# Reshaping a minibinder against GrpE

The surface we set out to cover was a stretch of helices on the nucleotide exchange factor GrpE, from a Bacteroidota bacterium. Leucines, isoleucines and methionines lay among polar and charged side chains, and our 74-residue minibinder reached across them with two helices and a connecting loop.

The target: MTSPSIELRQLIPVVNQLFDMEQKLAHAGEAAHRLSRNIGRIRRYLKEMGLSYHSPLGEPYDETRTDCEATIVGESAENLRVTEVIKPLVRVEMNGLSHILQRAVVIVQSEKNKHSK

The starting binder: QLTRRERRIAEALEYILSQLSFLTGLLRQYKKRAKKSGDGEDEEEEFSEEEINFMQFVMDQMQAELRELAKFLQ

Predicted starting complex, target first:
Amino acid sequence: MTSPSIELRQLIPVVNQLFDMEQKLAHAGEAAHRLSRNIGRIRRYLKEMGLSYHSPLGEPYDETRTDCEATIVGESAENLRVTEVIKPLVRVEMNGLSHILQRAVVIVQSEKNKHSK
Amino acid sequence: QLTRRERRIAEALEYILSQLSFLTGLLRQYKKRAKKSGDGEDEEEEFSEEEINFMQFVMDQMQAELRELAKFLQ
């Protein structure tokens, strides 16, 4: 009566490796586009299993976010945005409920003005 | 016998492994282009051999992880 089962948490290493591939492919180019299509198919299939991941790159950050482990760099702690994502946010959806399996590991930094203040 | 959920997971692992196998083949082709272009005047390679080697290593790790998981579903 007992059968083996797979916990989706066991796929976190695969998710992190897919994320690493996506980062290497994040540029315009024929090869990057070709490889990214198959990576995208895998990502979509994982989401159908209830396992999703998200890069919060470029998003605003403050201490109320519970989905990120952030390291602040620079002198200002105002107007922080995610400037680097080391590991993605990973969630599992089961029975209509969403749980965080891995908080995103990010670097955040105050947004700089390129013109006058 | 596998439950409906376990059967869907097994199908997904097989699909993911097939996609990784296809990507491994593509990376091998791009590696050949990178090596040949490095000797000639036509430098059109998008990825260096070192970048392709890194991606191959990552792909091998993913395949190994997935194959271990698939053993639980026989």

All the structures and binding effects here came from computation, not measurement. Each step was made on the current lead, the best design up to that point.

## Step 1: E6A, F22R and L66F

We began with three mutations. Binder Glu6 grazed target Ser3, Pro4 and Ser5, Phe22 rested on target Asn38, and Leu66 on target Val14.

Relative to the starting design, the trio greatly weakened the predicted association, and we set it aside. The binder changed pose. Ala6 and Arg22 made no lasting contact, while Phe66 met target Val14, Ile42, Tyr45 and Leu46. The larger ring may have favored another fit, but no single mutation could be blamed.

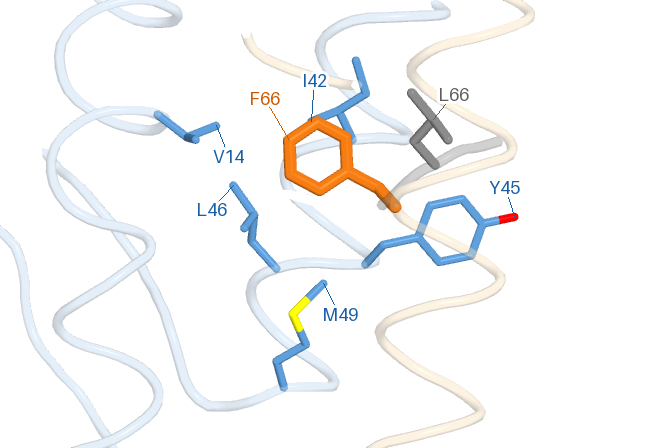
L66F with the old binder laid onto the new pose, showing the old side chain in gray, the new in orange, and target Val14, Ile42, Tyr45, Leu46 and Met49 in blue. The close-ups each come from a single predicted structure, whose polar contacts are dashed; the text follows the consensus of the predictions, so the two can differ.

## Step 2: Q19E

Gln19, in the binder's first helix, hydrogen-bonded to target Asn38 and lay against Ile42.

The verdict on Q19E was improved predicted binding, and this became the current lead. Glu19 kept both contacts, reached target Tyr45 and formed a salt bridge with target Arg41. Elsewhere, binder Glu6, Leu13 and Phe47 gained packing, and Glu46 lost a hydrogen bond to target His27. Adding a complementary charge with almost no change of shape plausibly helped.

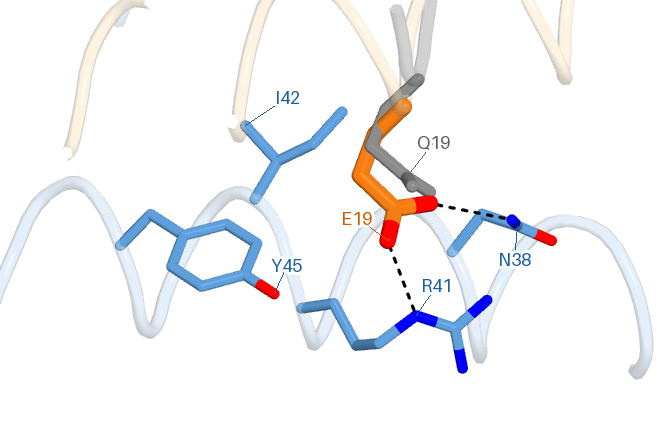
Q19E beside target Asn38, Arg41, Ile42 and Tyr45.

## Step 3: L69V

Over on the binder's second helix, Leu69 touched target Ile6 and Leu11.

L69V: essentially no change in predicted binding, so leucine stayed. Valine held on to Leu11 but lost Ile6, as did binder Glu6 and Ile9. Those contacts with the target's N-terminal loop apparently counted for little.

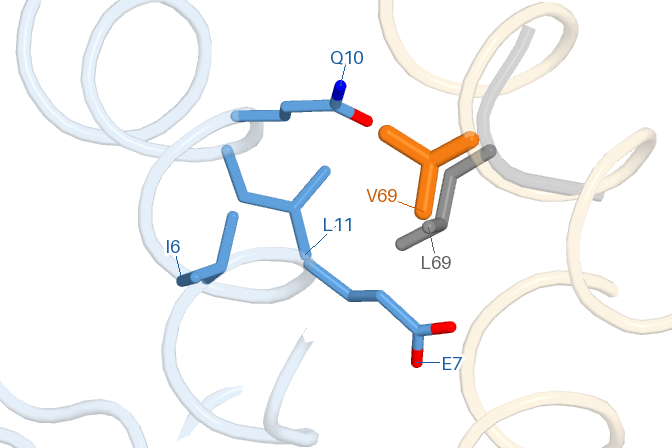
L69V near target Ile6, Glu7, Gln10 and Leu11.

## Step 4: R5E, L23N and Y30E

These mutations ran along the first helix. Binder Arg5 lay against target Met94, Leu23 against target Leu35 and Asn38, and Tyr30 against target Ala31 and Leu35.

The computed binding call was a large loss, and we kept the current lead. The variant could not be placed reliably, which left no new contacts to inspect. Putting polar groups around the hydrophobic Leu35 was a likely cost, though the charge reversal at position 5 may also have mattered.

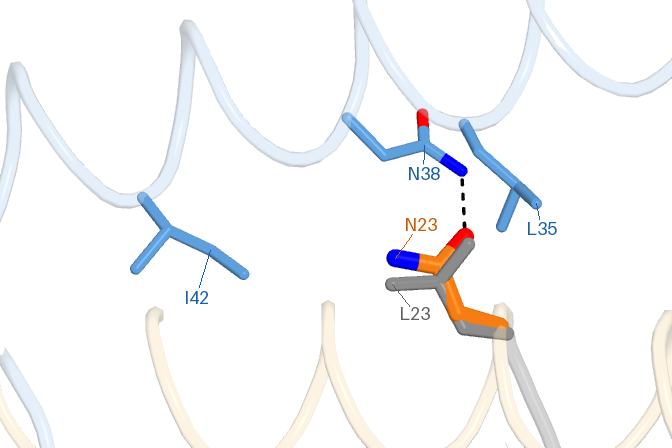
L23N with target Leu35, Asn38 and Ile42.

## Step 5: A12L, S18G and E45Y

Binder Ala12, in the first helix, touched target Met49. Neither Ser18 in that helix nor Glu45 in the loop had a steady partner.

Judged against the current lead, this variant's modelled hold was firmer, and we carried all three mutations forward. Leu12 spread across target Tyr45, Glu48 and Met49. Gly18 stayed out of contact, and the binder's own Tyr45 only brushed target Ala31. Binder Arg8 gained a salt bridge to target Glu48, while Glu6 and Phe72 left target Ile6. Leucine's greater reach seemed the likeliest explanation, but it was never tested alone.

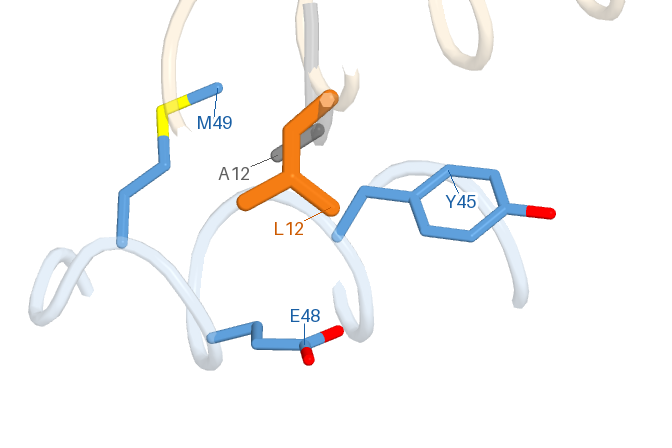
A12L against target Tyr45, Glu48 and Met49.

## Step 6: L13M

Right next door, binder Leu13 also leaned on target Met49.

Relative to the current lead, L13M weakened the predicted association, and we dropped it. The pose changed, with Met13 now meeting target Val14. Both side chains were hydrophobic, so leucine's branched shape may have seated the helix better than flexible methionine did.

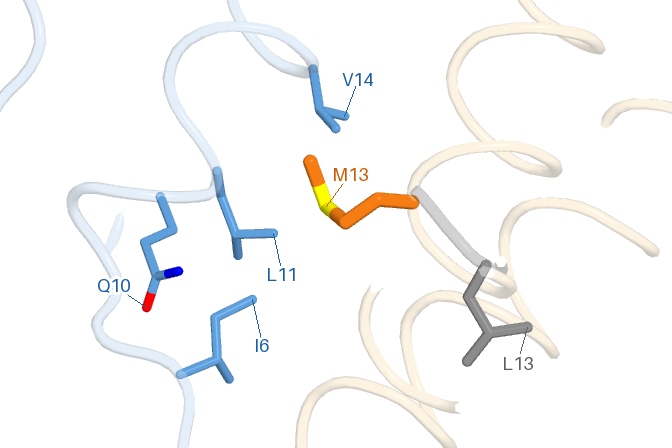
L13M near target Ile6, Gln10, Leu11 and Val14, with the old binder laid onto the new pose.

## Step 7: I16V, L23F and F47M

In the first helix, Ile16 covered target Ile42, Tyr45 and Leu46, and Leu23 met target Leu35 and Asn38. From the binder's loop, Phe47 nestled among target Leu25, Ala31, Ala32 and Leu35.

The verdict on this set was reduced predicted binding, so it went no further. Val16 lost Leu46, while Phe23 added target Met21 and Ile39. Met47 touched only target Ala28 and Leu35, and binder Glu46 lost its hydrogen bond to the Ala32 backbone. Losses at position 16 and in the loop may have outweighed the new ring's contacts.

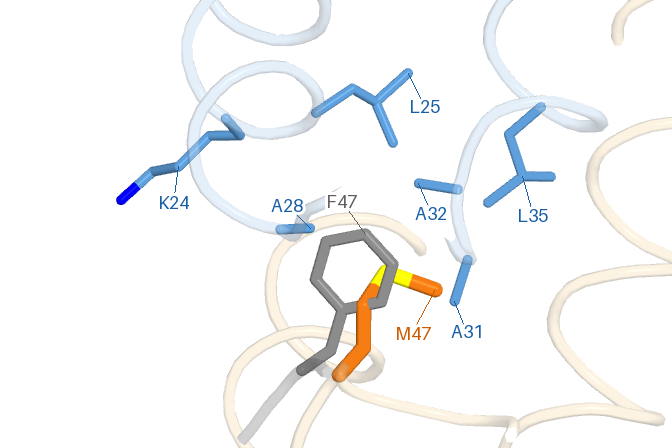
F47M among target Lys24, Leu25, Ala28, Ala31, Ala32 and Leu35.

## Step 8: Y15K

Tyr15, in the binder's first helix, lay against another aromatic residue, target Tyr45.

For Y15K, we saw no real change in predicted binding, and tyrosine remained. Lys15 touched the same partner, which suggested that its hydrocarbon stem could stand in for the ring.

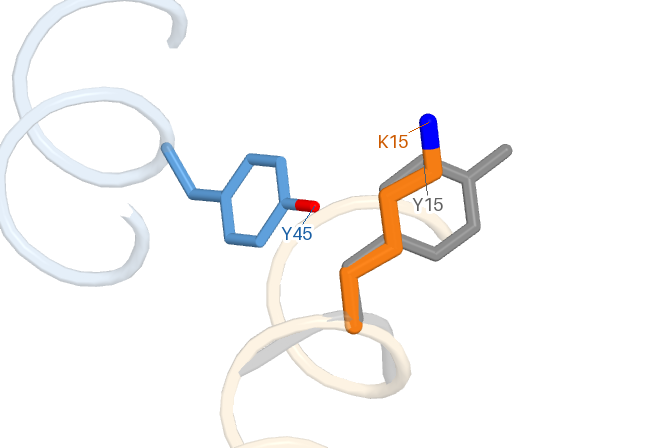
Y15K beside target Tyr45.

## Step 9: E65S

Binder Glu65 extended from the second helix to hydrogen-bond with target Gln17.

The predicted binding call for E65S was a large loss, and glutamate stayed. Ser65 found no regular partner, and the binder adopted a different pose. Serine could form hydrogen bonds too, but was probably too short to span this gap.

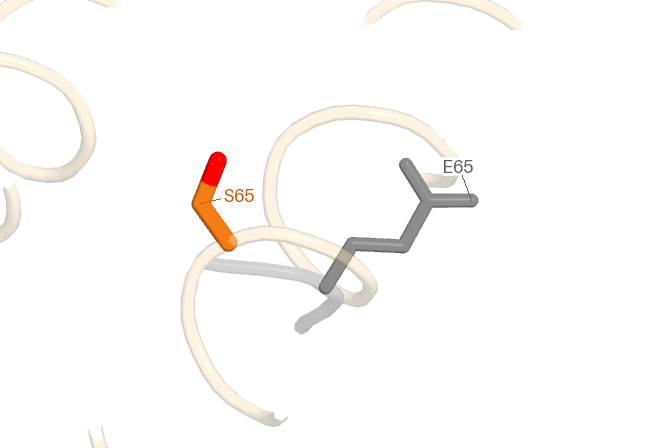
E65S with the old binder laid onto the new pose and no target residue close enough to draw.

## Step 10: E19M

Back on the first helix, Glu19 had its hydrogen bond to target Asn38, its salt bridge to Arg41, and packing against Arg41 and Ile42.

Judged against the current lead, the E19M variant's modelled hold was far looser, and we discarded it. The binder shifted, leaving Met19 without a steady contact. Length and hydrophobicity apparently could not replace a polar tip here.

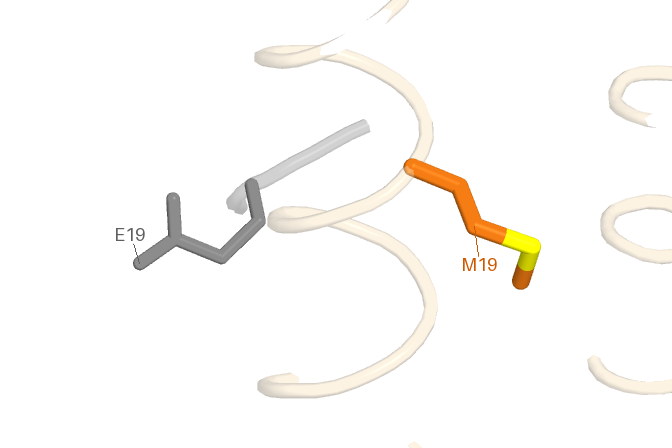
E19M with the old binder laid onto the new pose, where no target residue was near enough to show.

## Step 11: L69V

This mutation came up again, now in a design where binder Leu69 touched target Ile6, Gln10 and Leu11.

Relative to the current lead, L69V did not appreciably alter the predicted association, and we again kept leucine. Valine retained Gln10 and Leu11, while binder Leu13 picked up target Leu11 and Glu65 picked up target Pro13. As before, reaching Ile6 from here seemed dispensable.

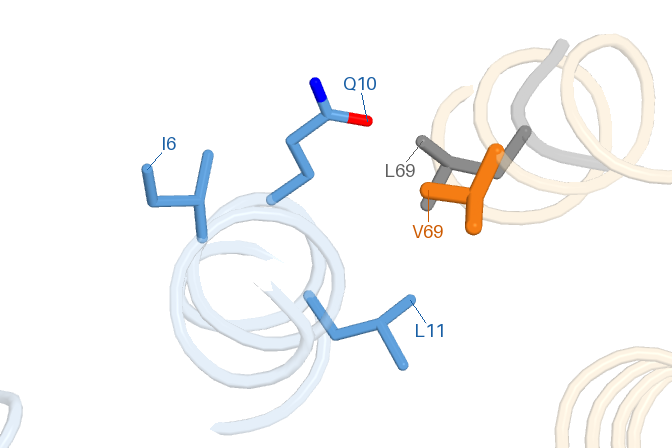
L69V with target Ile6, Gln10 and Leu11.

## Step 12: F72Y

Near the end of the second helix, Phe72 only skimmed target Pro4.

The verdict on F72Y was much the same predicted binding, so it was not adopted. Tyr72 made no persistent contact, and its hydroxyl presumably had little to engage at this edge.

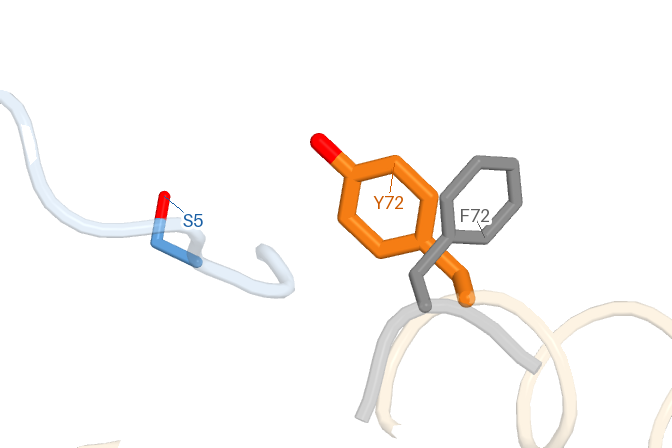
F72Y near target Ser5.

## Step 13: M55L, V58L and L73I

All three sites were on the second helix. Met55 touched target Met21, Lys24 and Leu35, Val58 touched target Gln17, and Leu73 touched target Ile6.

The three together: no clear change in computed binding, and no new lead. Leu55 kept only Met21, Leu58 added target Asp20 and Met21, and Ile73 stayed on Ile6. Binder Met62 also reached Met21 and gained a backbone hydrogen bond with Gln17. The gains and losses may simply have balanced.

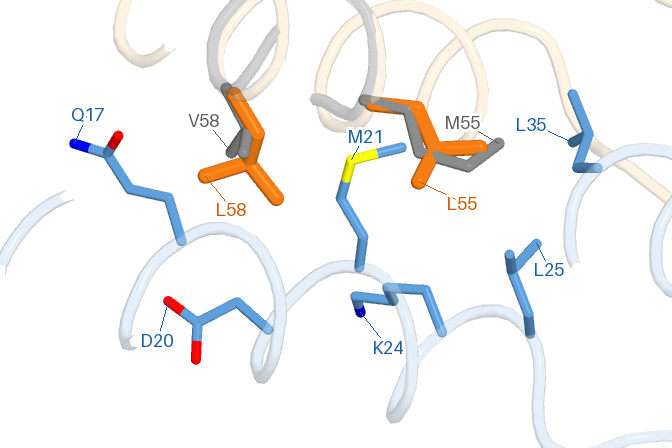
M55L and V58L with target Gln17, Asp20, Met21, Lys24, Leu25 and Leu35.

## Step 14: Y45D

Here we turned to the binder's Tyr45, the loop residue that lightly brushed target Ala31.

The predicted binding call for Y45D was about even, so tyrosine stayed. Asp45 settled against target Gly29, while binder Glu46 lost that contact and its hydrogen bonds to the backbone of target Glu30 and Ala31. Neither the ring nor those particular bonds appeared essential.

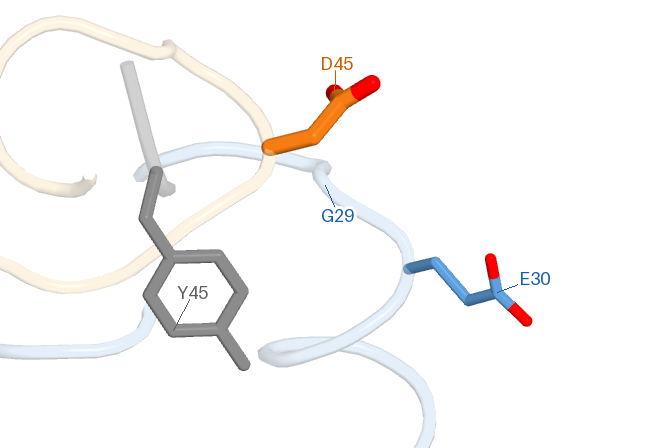
Y45D near target Gly29 and Glu30, with the old binder laid onto the new pose.

## Step 15: E19R, V58P and L69M

Binder Glu19 bonded with target Asn38, paired with Arg41 and touched Ile42. On the second helix, Val58 met target Gln17, and Leu69 met target Ile6, Gln10 and Leu11.

Judged against the current lead, the modelled hold was neither firmer nor looser, and none of the mutations was kept. Arg19 preserved the Asn38 hydrogen bond and the packing, despite bringing a like charge close to Arg41. Pro58 still touched Gln17, and Met69 kept only Leu11. Binder Gln61 gained a hydrogen bond to Gln17, Met55 reached target Leu25, and Leu66 left target Val14.

A charge reversal and a proline in a helix would ordinarily look costly, and the contacts did not fully explain the tolerance. Still, glutamine, glutamate and arginine all bonded to Asn38, whereas methionine did not, hinting that this bond mattered more than the salt bridge.

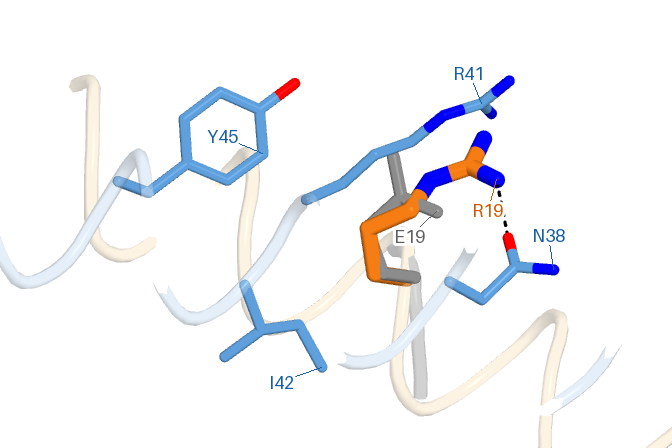
E19R beside target Asn38, Arg41, Ile42 and Tyr45.

## Step 16: E6Y, M62Q and L69Y

Binder Glu6 made glancing contact with target Pro4 and Ser5. In the second helix, Met62 sat among target Val14, Gln17 and Leu18, and Leu69 among target Ile6, Gln10 and Leu11.

Relative to the current lead, these mutations sharply weakened the predicted association, and we rejected them. No trustworthy pose emerged. An amide facing Val14 and Leu18, or a bulky ring at position 69, could have been responsible, but we could not separate the three effects.

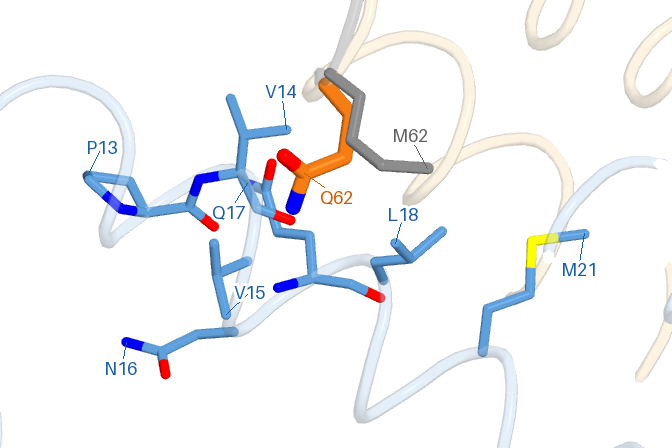
M62Q near target Val14, Gln17, Leu18 and Met21, with the variant laid onto the earlier design's pose.

## Step 17: Y15M, L23M and L73M

Binder Tyr15 rested on target Tyr45, Leu23 on target Leu35 and Asn38, and Leu73 on target Ile6.

The verdict on the three methionines was essentially unchanged predicted binding, so the current lead stood. Met15 kept its partner, Met23 added target Ile39, and Met73 lost steady contact. Binder Leu27, Phe47 and Met55 all came away from Leu35. Position 23 remained hydrophobic, which may have made the rearrangement tolerable.

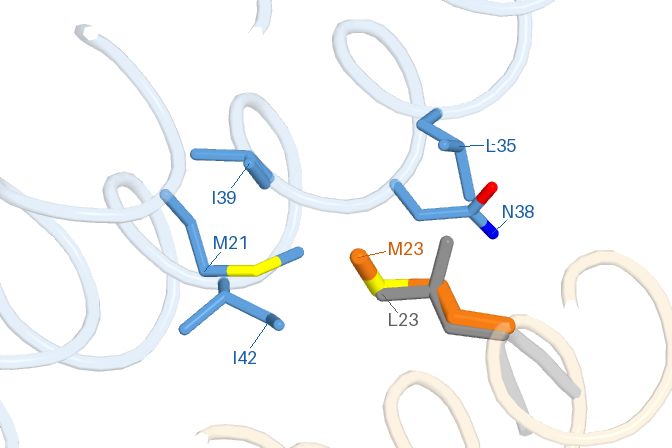
L23M among target Met21, Leu35, Asn38, Ile39 and Ile42.

## Step 18: M59V

Binder Met59, in the second helix, lay against target Met21.

M59V: little change in predicted binding, and methionine stayed. Valine still reached Met21, so a shorter hydrophobic side chain seemed sufficient.

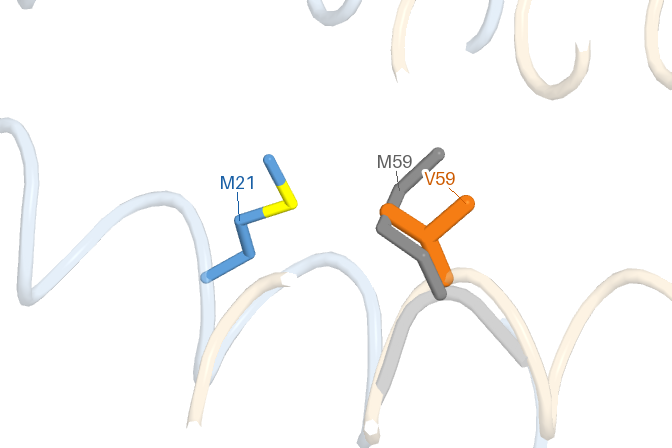
M59V beside target Met21.

## The design with A12L, S18G, Q19E and E45Y

The best design overall came from step 5, which built on Q19E from step 2. It was predicted to bind far better than the start, with a confidently modelled interface.

Its sequence: QLTRRERRIAELLEYILGELSFLTGLLRQYKKRAKKSGDGEDEEYEFSEEEINFMQFVMDQMQAELRELAKFLQ

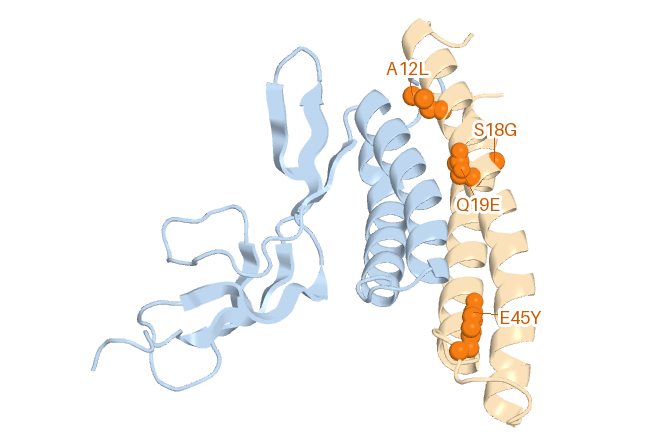
The whole final complex, with the target in pale blue, the binder in pale orange and the side chains that differed from the start as orange spheres.

So what did this target want from a binder? The predictions favored a hydrophobic face on each helix. On the first, binder Leu12, Leu13, Ile16, Leu23 and Tyr30 covered the target from Met49 back to Ala31. On the second, Met55, Met59, Met62, Leu66 and Leu69 followed target Met21, Leu18, Val14 and Leu11. Between them, the loop's Phe47 set its ring against target Leu25 and Leu35.

They also favored polar side chains with enough reach: glutamate at binder position 65 for target Gln17, and a hydrogen-bonding residue at 19 for target Asn38, with glutamate there also pairing with Arg41. Binder positions 15, 45, 59 and 72 tolerated the substitutions tried, and 69 accepted valine.

The clearest things to avoid, by these predictions, were methionine at 13 or 19 and serine at 65. Polar replacements at 23, 30 and 62, larger rings at 23, 66 and 69, and smaller side chains at 16 and 47 also deserved caution, although each was seen only alongside other mutations.